Designing a minibinder against an MmcQ-like protein

The target is an MmcQ-like protein from the Bacteroidota/Chlorobiota group.

Target sequence: MTLEDLRRFALSLPDTSEDMPFGPDILALRLHGKIFMLINLDVMPLRINLKCNPTRAVELRALYPQVTPGWHMNKKHWNSVTELELLPRGLVRSLICHSYNCVLSSLPMKERKSLYPVEESYTGGKSW

Starting binder sequence: MKEEEIIEYFKKELGEEADFVQEKVNEGIKSVEDVKEFLENDGDVFFDDETIAELKKALKEVLQ

Co-folded model of the target and the binder:
Amino acid sequence: MTLEDLRRFALSLPDTSEDMPFGPDILALRLHGKIFMLINLDVMPLRINLKCNPTRAVELRALYPQVTPGWHMNKKHWNSVTELELLPRGLVRSLICHSYNCVLSSLPMKERKSLYPVEESYTGGKSW
Amino acid sequence: MKEEEIIEYFKKELGEEADFVQEKVNEGIKSVEDVKEFLENDGDVFFDDETIAELKKALKEVLQ
């Protein structure tokens, strides 16, 4: 996935926005003010940073060398993902959706409004 | 903890965890309400669970 692919997919999810709150090298994708994806723009290959269930995060890190503990971030709840071209495209999309859903579940009831979790399916035969 | 001590603790911990963001974030932190808002929005991006718990405990004591 390219940067544009990542942006378009993330912004297609309900009630999302993007900004650059930490300077020109980091793009933030937010759900109701909370970050669900950070993209490091100053590195090649791109690094994306996604929230993840802690048990699932450890499992992903064991399966994929491209998935590591969050770089300069909370390492229990956040993964860094790089070399996206070496991962199945469906997997990267499912990880983005999972992060969105993690953030959605963390919102106060008032802020959730009528939003529902998005589908996280990855058709590669793994349940994640 | 007093309000100013909470703000100083926040800034110290942010600088230790995520120094690349601290300058931009700290410019927006003028009160304990700003610390509370940051924790609610972005706290678990940068801080470990212990730091979040300490800040929440301190905020509870001074905000209500």

Every structure and every effect on binding described here is computed, not measured.

What does K24F+E40Q+V45I do to the starting binder? The prediction is about level, so the starting design remains the current lead. I45 keeps valine's contacts with target N74 and W78 and adds I35 and M73, while F24 extends from target F22 onto G23. Binder E17 and F20 also gain contacts, but position 40 loses its backbone hydrogen bond to target K34. Extra contacts alone do not guarantee a better design.

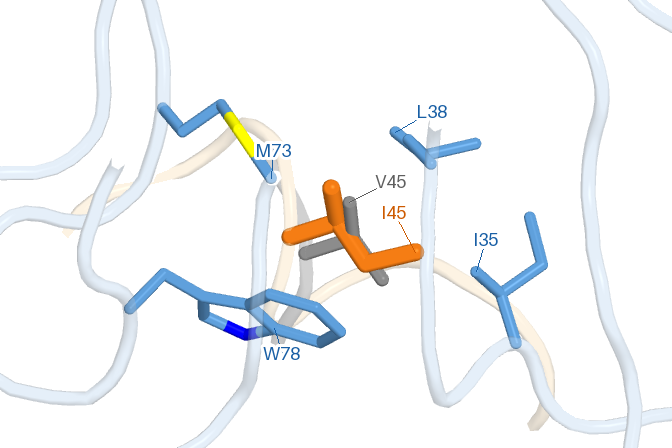
V45I is shown with the old side chain in gray, the new one in orange, and target I35, L38, M73 and W78 in blue. Dashes in these pictures mark polar contacts in a single prediction; only those that persist from model to model count as bonds in the text.

How does E17Q fare? It comes out ahead in the prediction and becomes the current lead. Glutamate only grazes target H72, and the neutral glutamine grazes both H72 and M73. Elsewhere, binder F20 settles against target W71, and binder D49 gains a hydrogen bond to target N74, so the benefit may be indirect.

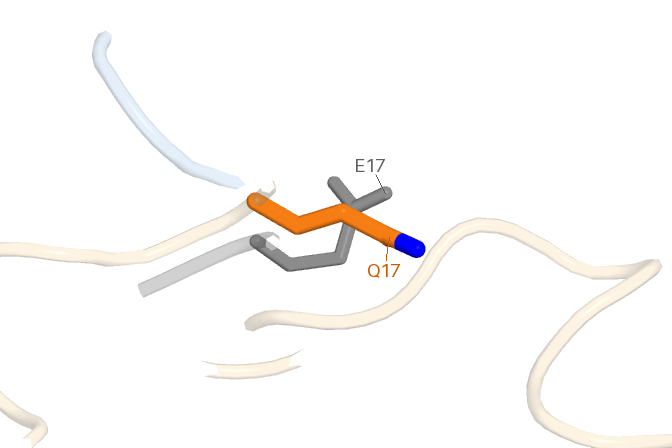
E17Q is shown with no target residue near enough to draw.

Does D42N make a difference? It is predicted to be tolerated, without gain, and is not kept. The salt bridge to target R30 becomes a hydrogen bond, which suggests that a neutral polar group can serve here. Binder Q17 engages target M73 more closely, while contacts from binder F20, F46 and D49 to target W71, L38 and N74, respectively, are lost.

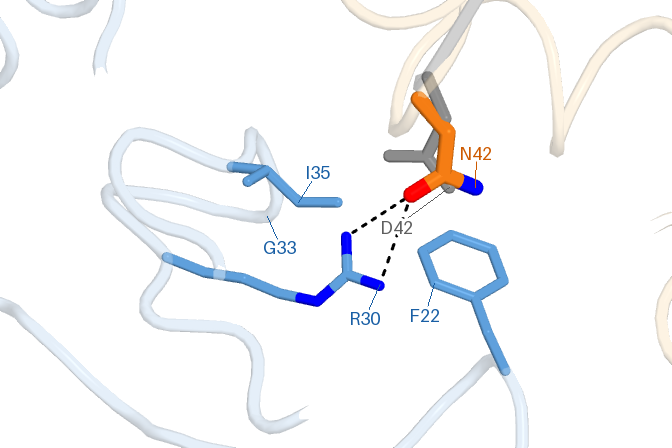
D42N appears beside target F22, R30, G33 and I35.

What follows from D19V+E40A+D42Q? This mutant falls far behind in the prediction and is dropped. In the current lead, D42 pairs with target R30, while D19 and E40 brush target H72 and K34. With these acids gone, the binder cannot be placed reliably on the target, so there are no new contacts to show which replacement matters.

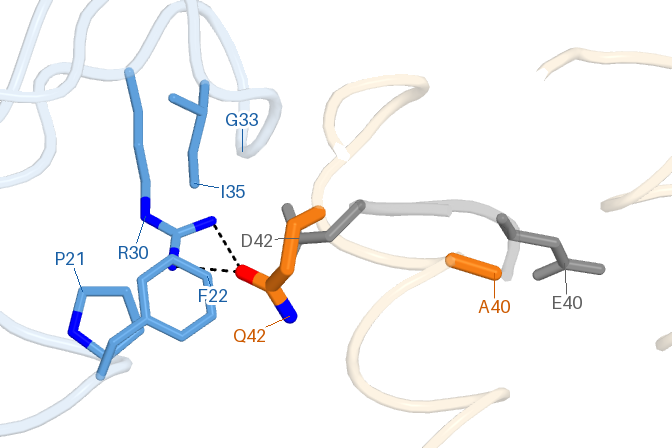
D42Q and E40A appear with target P21, F22, R30, G33 and I35.

How does Q17N+F20H+V45F compare? Predicted binding is much weaker, and the current lead stays. N17 has no lasting contact, and H20 gives up phenylalanine's packing against target I26, W71 and H72. The larger F45 reaches target L38, N49 and M73, but binder F46 loses its own contact with L38. Lost loop packing or crowding around position 45 could each contribute.

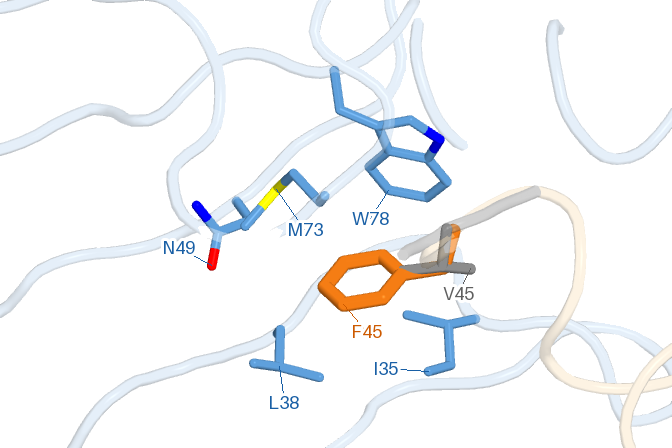
V45F is drawn among target I35, L38, N49, M73 and W78.

What happens with F47L? Predicted binding is essentially unchanged, and phenylalanine is retained. Either residue at this loop position hydrogen-bonds to target N74 through its backbone, an interaction that needs no aromatic ring. Binder F46 gains contact with target I35, to no evident benefit.

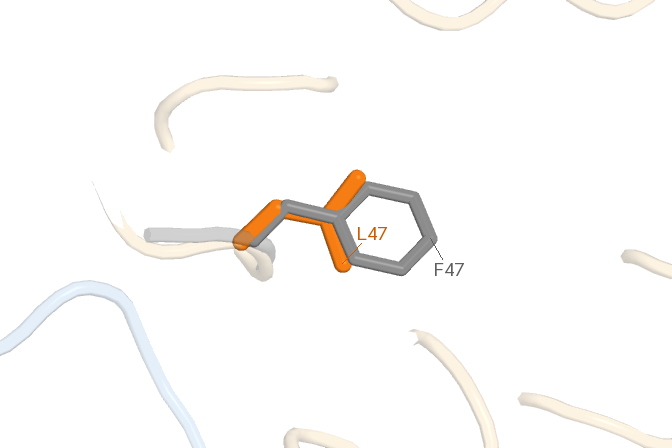
F47L is shown without target residues, as none lies close enough.

Where does A18Y+K24E+F47L land? It is far inferior by the score and is set aside. Y18 rests against target H72 and M73, where alanine hardly reached H72, and L47 preserves the bond to target N74. E24 still meets target F22 but no longer G23. Since F47L alone is tolerated, suspicion falls on the acid at 24 or the bulk at 18.

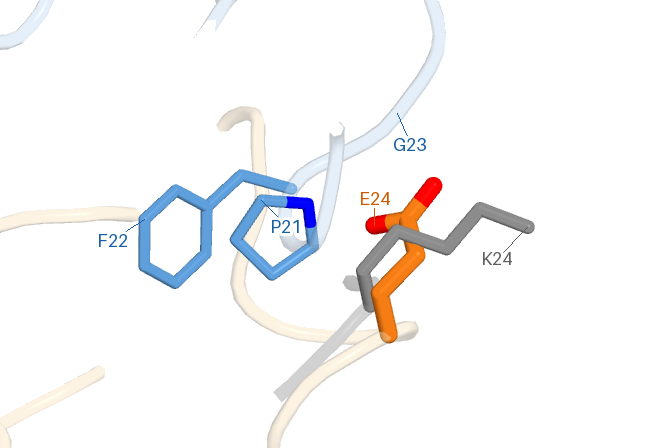
K24E appears next to target P21, F22 and G23.

And K24H by itself? It ties with the current lead in the prediction and is not adopted. Like lysine, histidine at this site in the binder's second helix lies against target F22 and G23. It adds a hydrogen bond to the F22 backbone, but such a bond may yield little when it merely displaces one to water.

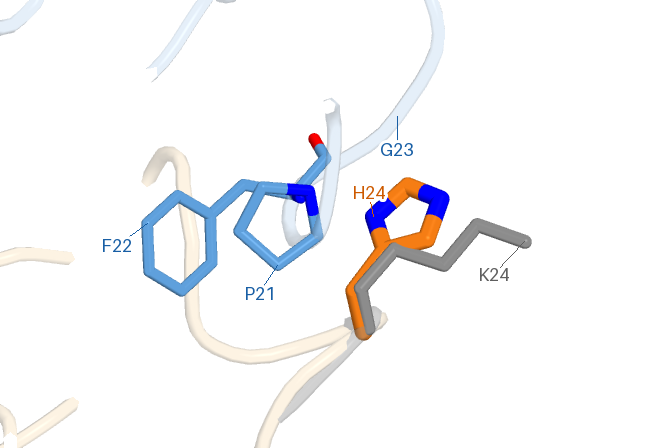
K24H is drawn with target P21, F22 and G23.

What is the effect of D19P+N41E? The predicted effect is positive, and this mutant becomes the current lead. P19 sits against target H72, which aspartate only skimmed, and proline may also stiffen this binder loop. E41, in the third helix, keeps faint contact with target G33 and K34 and approaches R30, placing an acid near basic side chains. Either replacement could account for the gain.

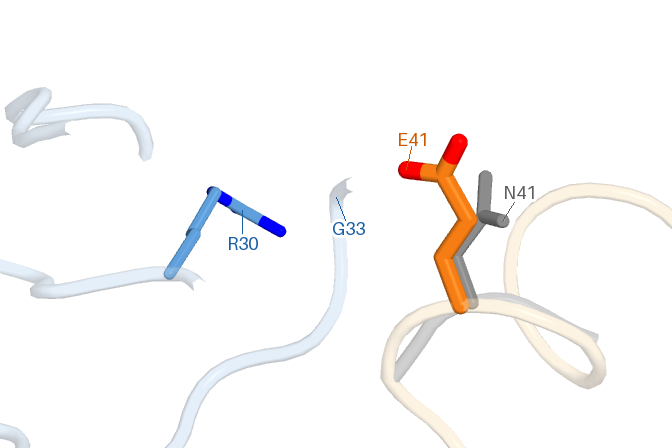
N41E is shown near target R30 and G33.

How does the binder respond to F20G+K24Y+I52L? The mutant is superior by the score and takes over as the current lead. Y24 covers target F22 and G23, whereas lysine in the preceding lead meets only F22, and a flat ring plausibly suits that surface. Yet G20 surrenders the packing against target I26, W71 and H72, L52 loses a faint touch on target N74, and binder D42 leaves target I35. The contacts do not fully explain the gain, and no single replacement can be credited.

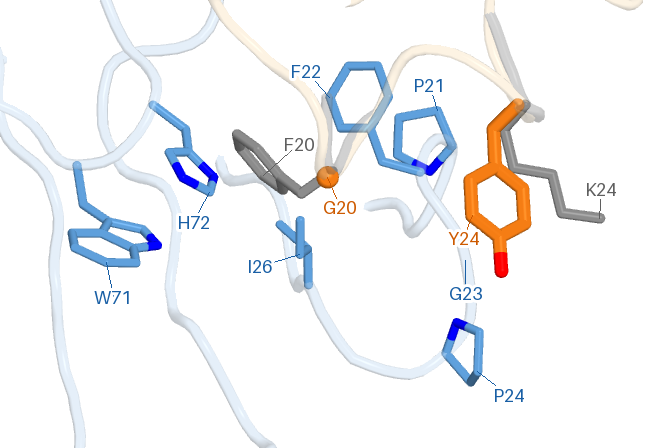
K24Y and F20G appear with target P21, F22, G23, P24, I26, W71 and H72.

What comes of A18L+E40G? The pair is predicted to be severely damaging and is discarded. Position 18 shifts its light contact from target H72 to I26, and neighboring binder P19 no longer rests on H72. G40 maintains the backbone hydrogen bond to target K34. Leucine may displace the loop, or glycine may loosen the third helix.

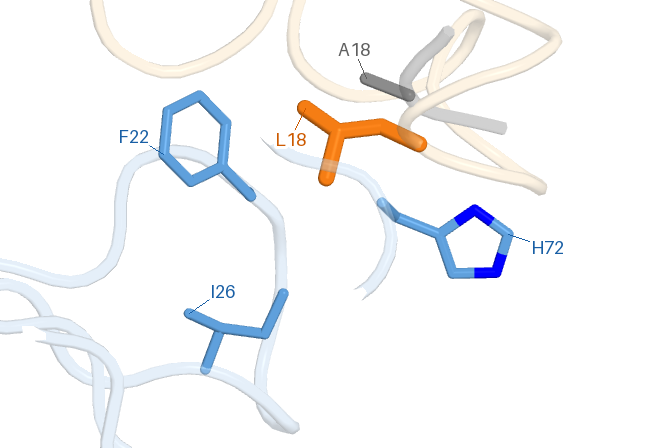
A18L is drawn with target F22, I26 and H72.

Does P19D+Y24I shift the balance? Predicted binding is far weaker, so neither replacement is kept. D19 still lies against target H72, while I24 holds target F22 but loses G23. That modest change hardly explains so large a drop, which may reflect the loss of proline's rigidity or tyrosine's broad face.

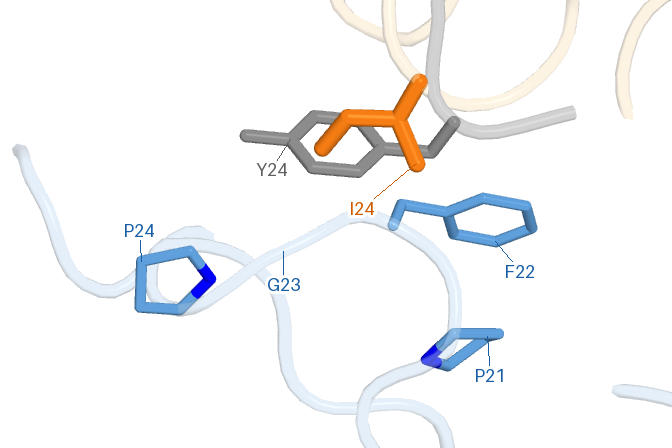
Y24I appears beside target P21, F22, G23 and P24.

What about D42E+D48N? It comes out behind in the prediction, and the current lead holds. E42 preserves the salt bridge to target R30 and adds packing with I35, while position 48 remains at the fringe of target N74. These contacts offer no clear reason for the decline.

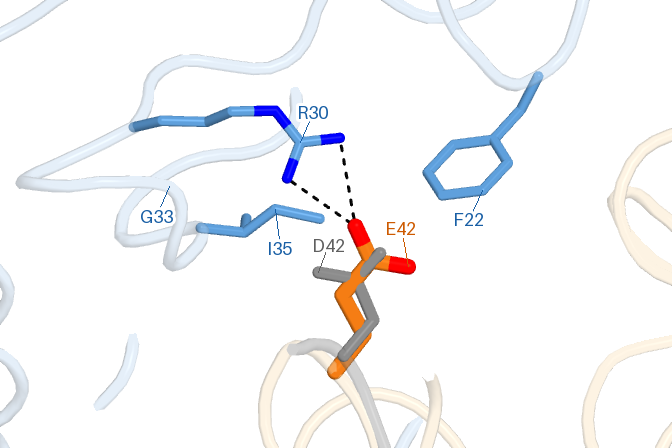
D42E is shown with target F22, R30, G33 and I35.

How does V45H+F46L+F47T perform? The predicted effect is strongly negative, and the mutant is rejected. In the current lead, V45 nestles against target I35 and W78, F46 against target F22 and L38, and the backbones of V45 and F47 bond to target N74. The mutant yields no trustworthy bound arrangement. Disruption of this hydrophobic cluster is a reasonable guess, though the replacements cannot be separated.

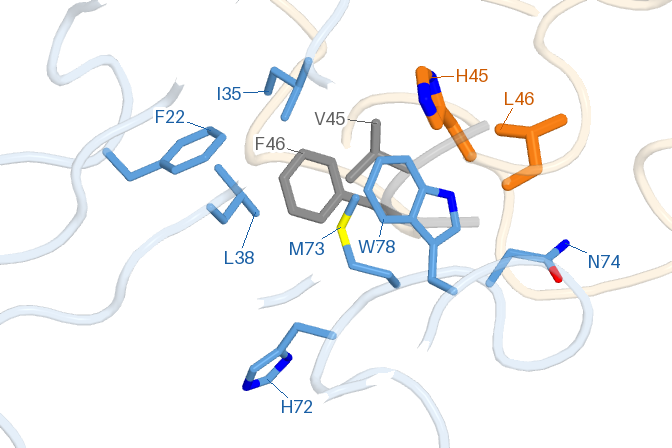
V45H and F46L are drawn among target F22, I35, L38, H72, M73, N74 and W78.

What does Y24D+D48L bring? It trails far behind in the prediction and is not carried forward. D24 touches target F22 but loses G23, and L48 stays as marginal to target N74 as aspartate was. A short, charged side chain probably substitutes poorly for a ring at 24, although a leucine with little to bury against may also carry a cost.

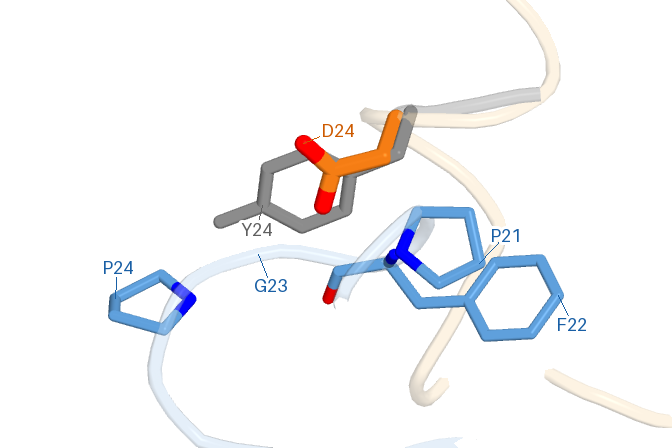
Y24D appears with target P21, F22, G23 and P24.

Where does P19Q+D42E+D48F stand? By the score it is greatly inferior, leaving the current lead in place. Q19 keeps the contact with target H72, E42 retains the bridge to target R30 while adding I35, and F48 only skirts target N74. Binder E40 loses its bond to target K34, and binder V45 loses target I35, hinting that the third helix sits less well.

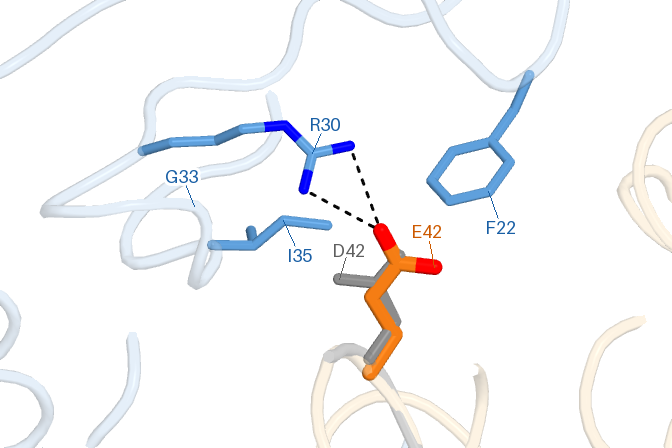
D42E is drawn alongside target F22, R30, G33 and I35.

What results from P19S+Y24R+D49N? Predicted binding weakens sharply, and the mutant is dropped. S19 scarcely reaches target H72, where proline was well seated, while R24 still spans target F22 and G23. In the fourth helix, N49 retains the hydrogen bonds to target N74 and H77 but, being neutral, loses the salt bridge to K76. The losses at 19 and 49 are both plausible causes, and arginine is not ruled out.

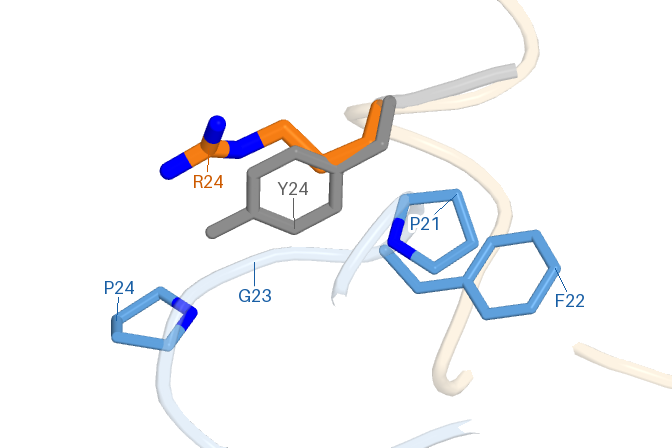
Y24R is shown next to target P21, F22, G23 and P24.

How does V21R+F46Y+F47T turn out? The combination is predicted to be highly damaging and is not kept. In the current lead, V21 and F46 both lean on target F22, F46 also meets target L38, and F47 bonds to target N74. No dependable model of the mutant complex emerges. A charge and a hydroxyl may fit this nonpolar patch poorly, but F47T, never tried alone, could also contribute.

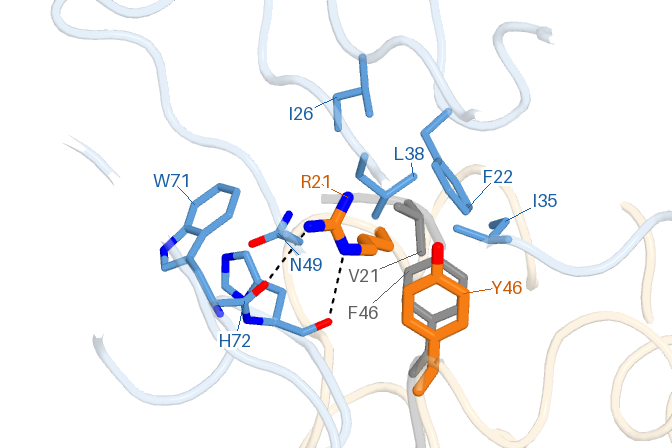
F46Y and V21R appear with target F22, I26, I35, L38, N49, W71 and H72.

The best design overall carries E17Q+D19P+F20G+K24Y+N41E+I52L. It comes out far ahead of the starting binder in the prediction, and its interface is modelled with confidence.

Final binder sequence: MKEEEIIEYFKKELGEQAPGVQEYVNEGIKSVEDVKEFLEEDGDVFFDDETLAELKKALKEVLQ

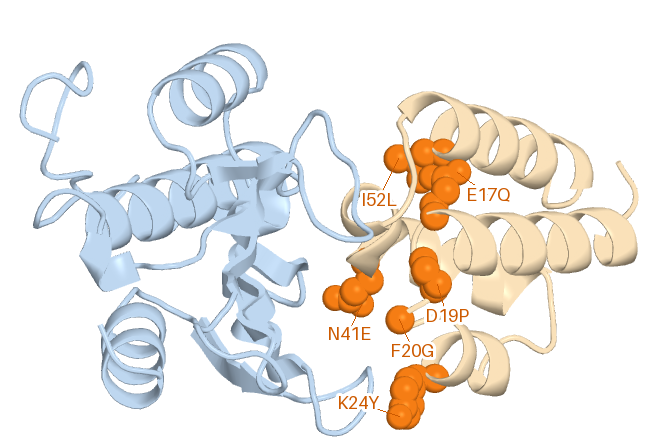
The whole final complex is shown with the target in pale blue, the binder in pale orange, and side chains that differ from the start as orange spheres.

Against this target, the predictions favor nonpolar packing bordered by acids. Binder V21, Y24, V25 and F46 gather around target F22, with F46 also reaching target L38, while binder V45 covers target I35 and W78. Valine at 45 and phenylalanine at 46 are the best-supported choices, though isoleucine at 45 is tolerated in one combination. The predictions also favor glutamine at 17, the only gain traced to a single replacement, along with proline at 19 against target H72 and tyrosine at 24 across target F22 and G23. A large side chain at 20 appears dispensable.

On the polar side, binder D42, D44 and D49 pair with target R30, K51 and K76, respectively, and binder E41 lies against target G33. Short acids suit the salt bridges, although asparagine is tolerated at 42. Backbone hydrogen bonds tie binder 40 to target K34, binder 44 to target W78, and binder 45 and 47 to target N74, with leucine serving as well as phenylalanine at 47.

The predictions discourage bulk at 18, removal of the proline at 19, an acid at 24, longer side chains at 42, rings at 45, hydrophobic residues at 48, and more polar residues at 21, 46 or 47. Each of these cautions comes from mutants with several replacements, so none is established for that position alone.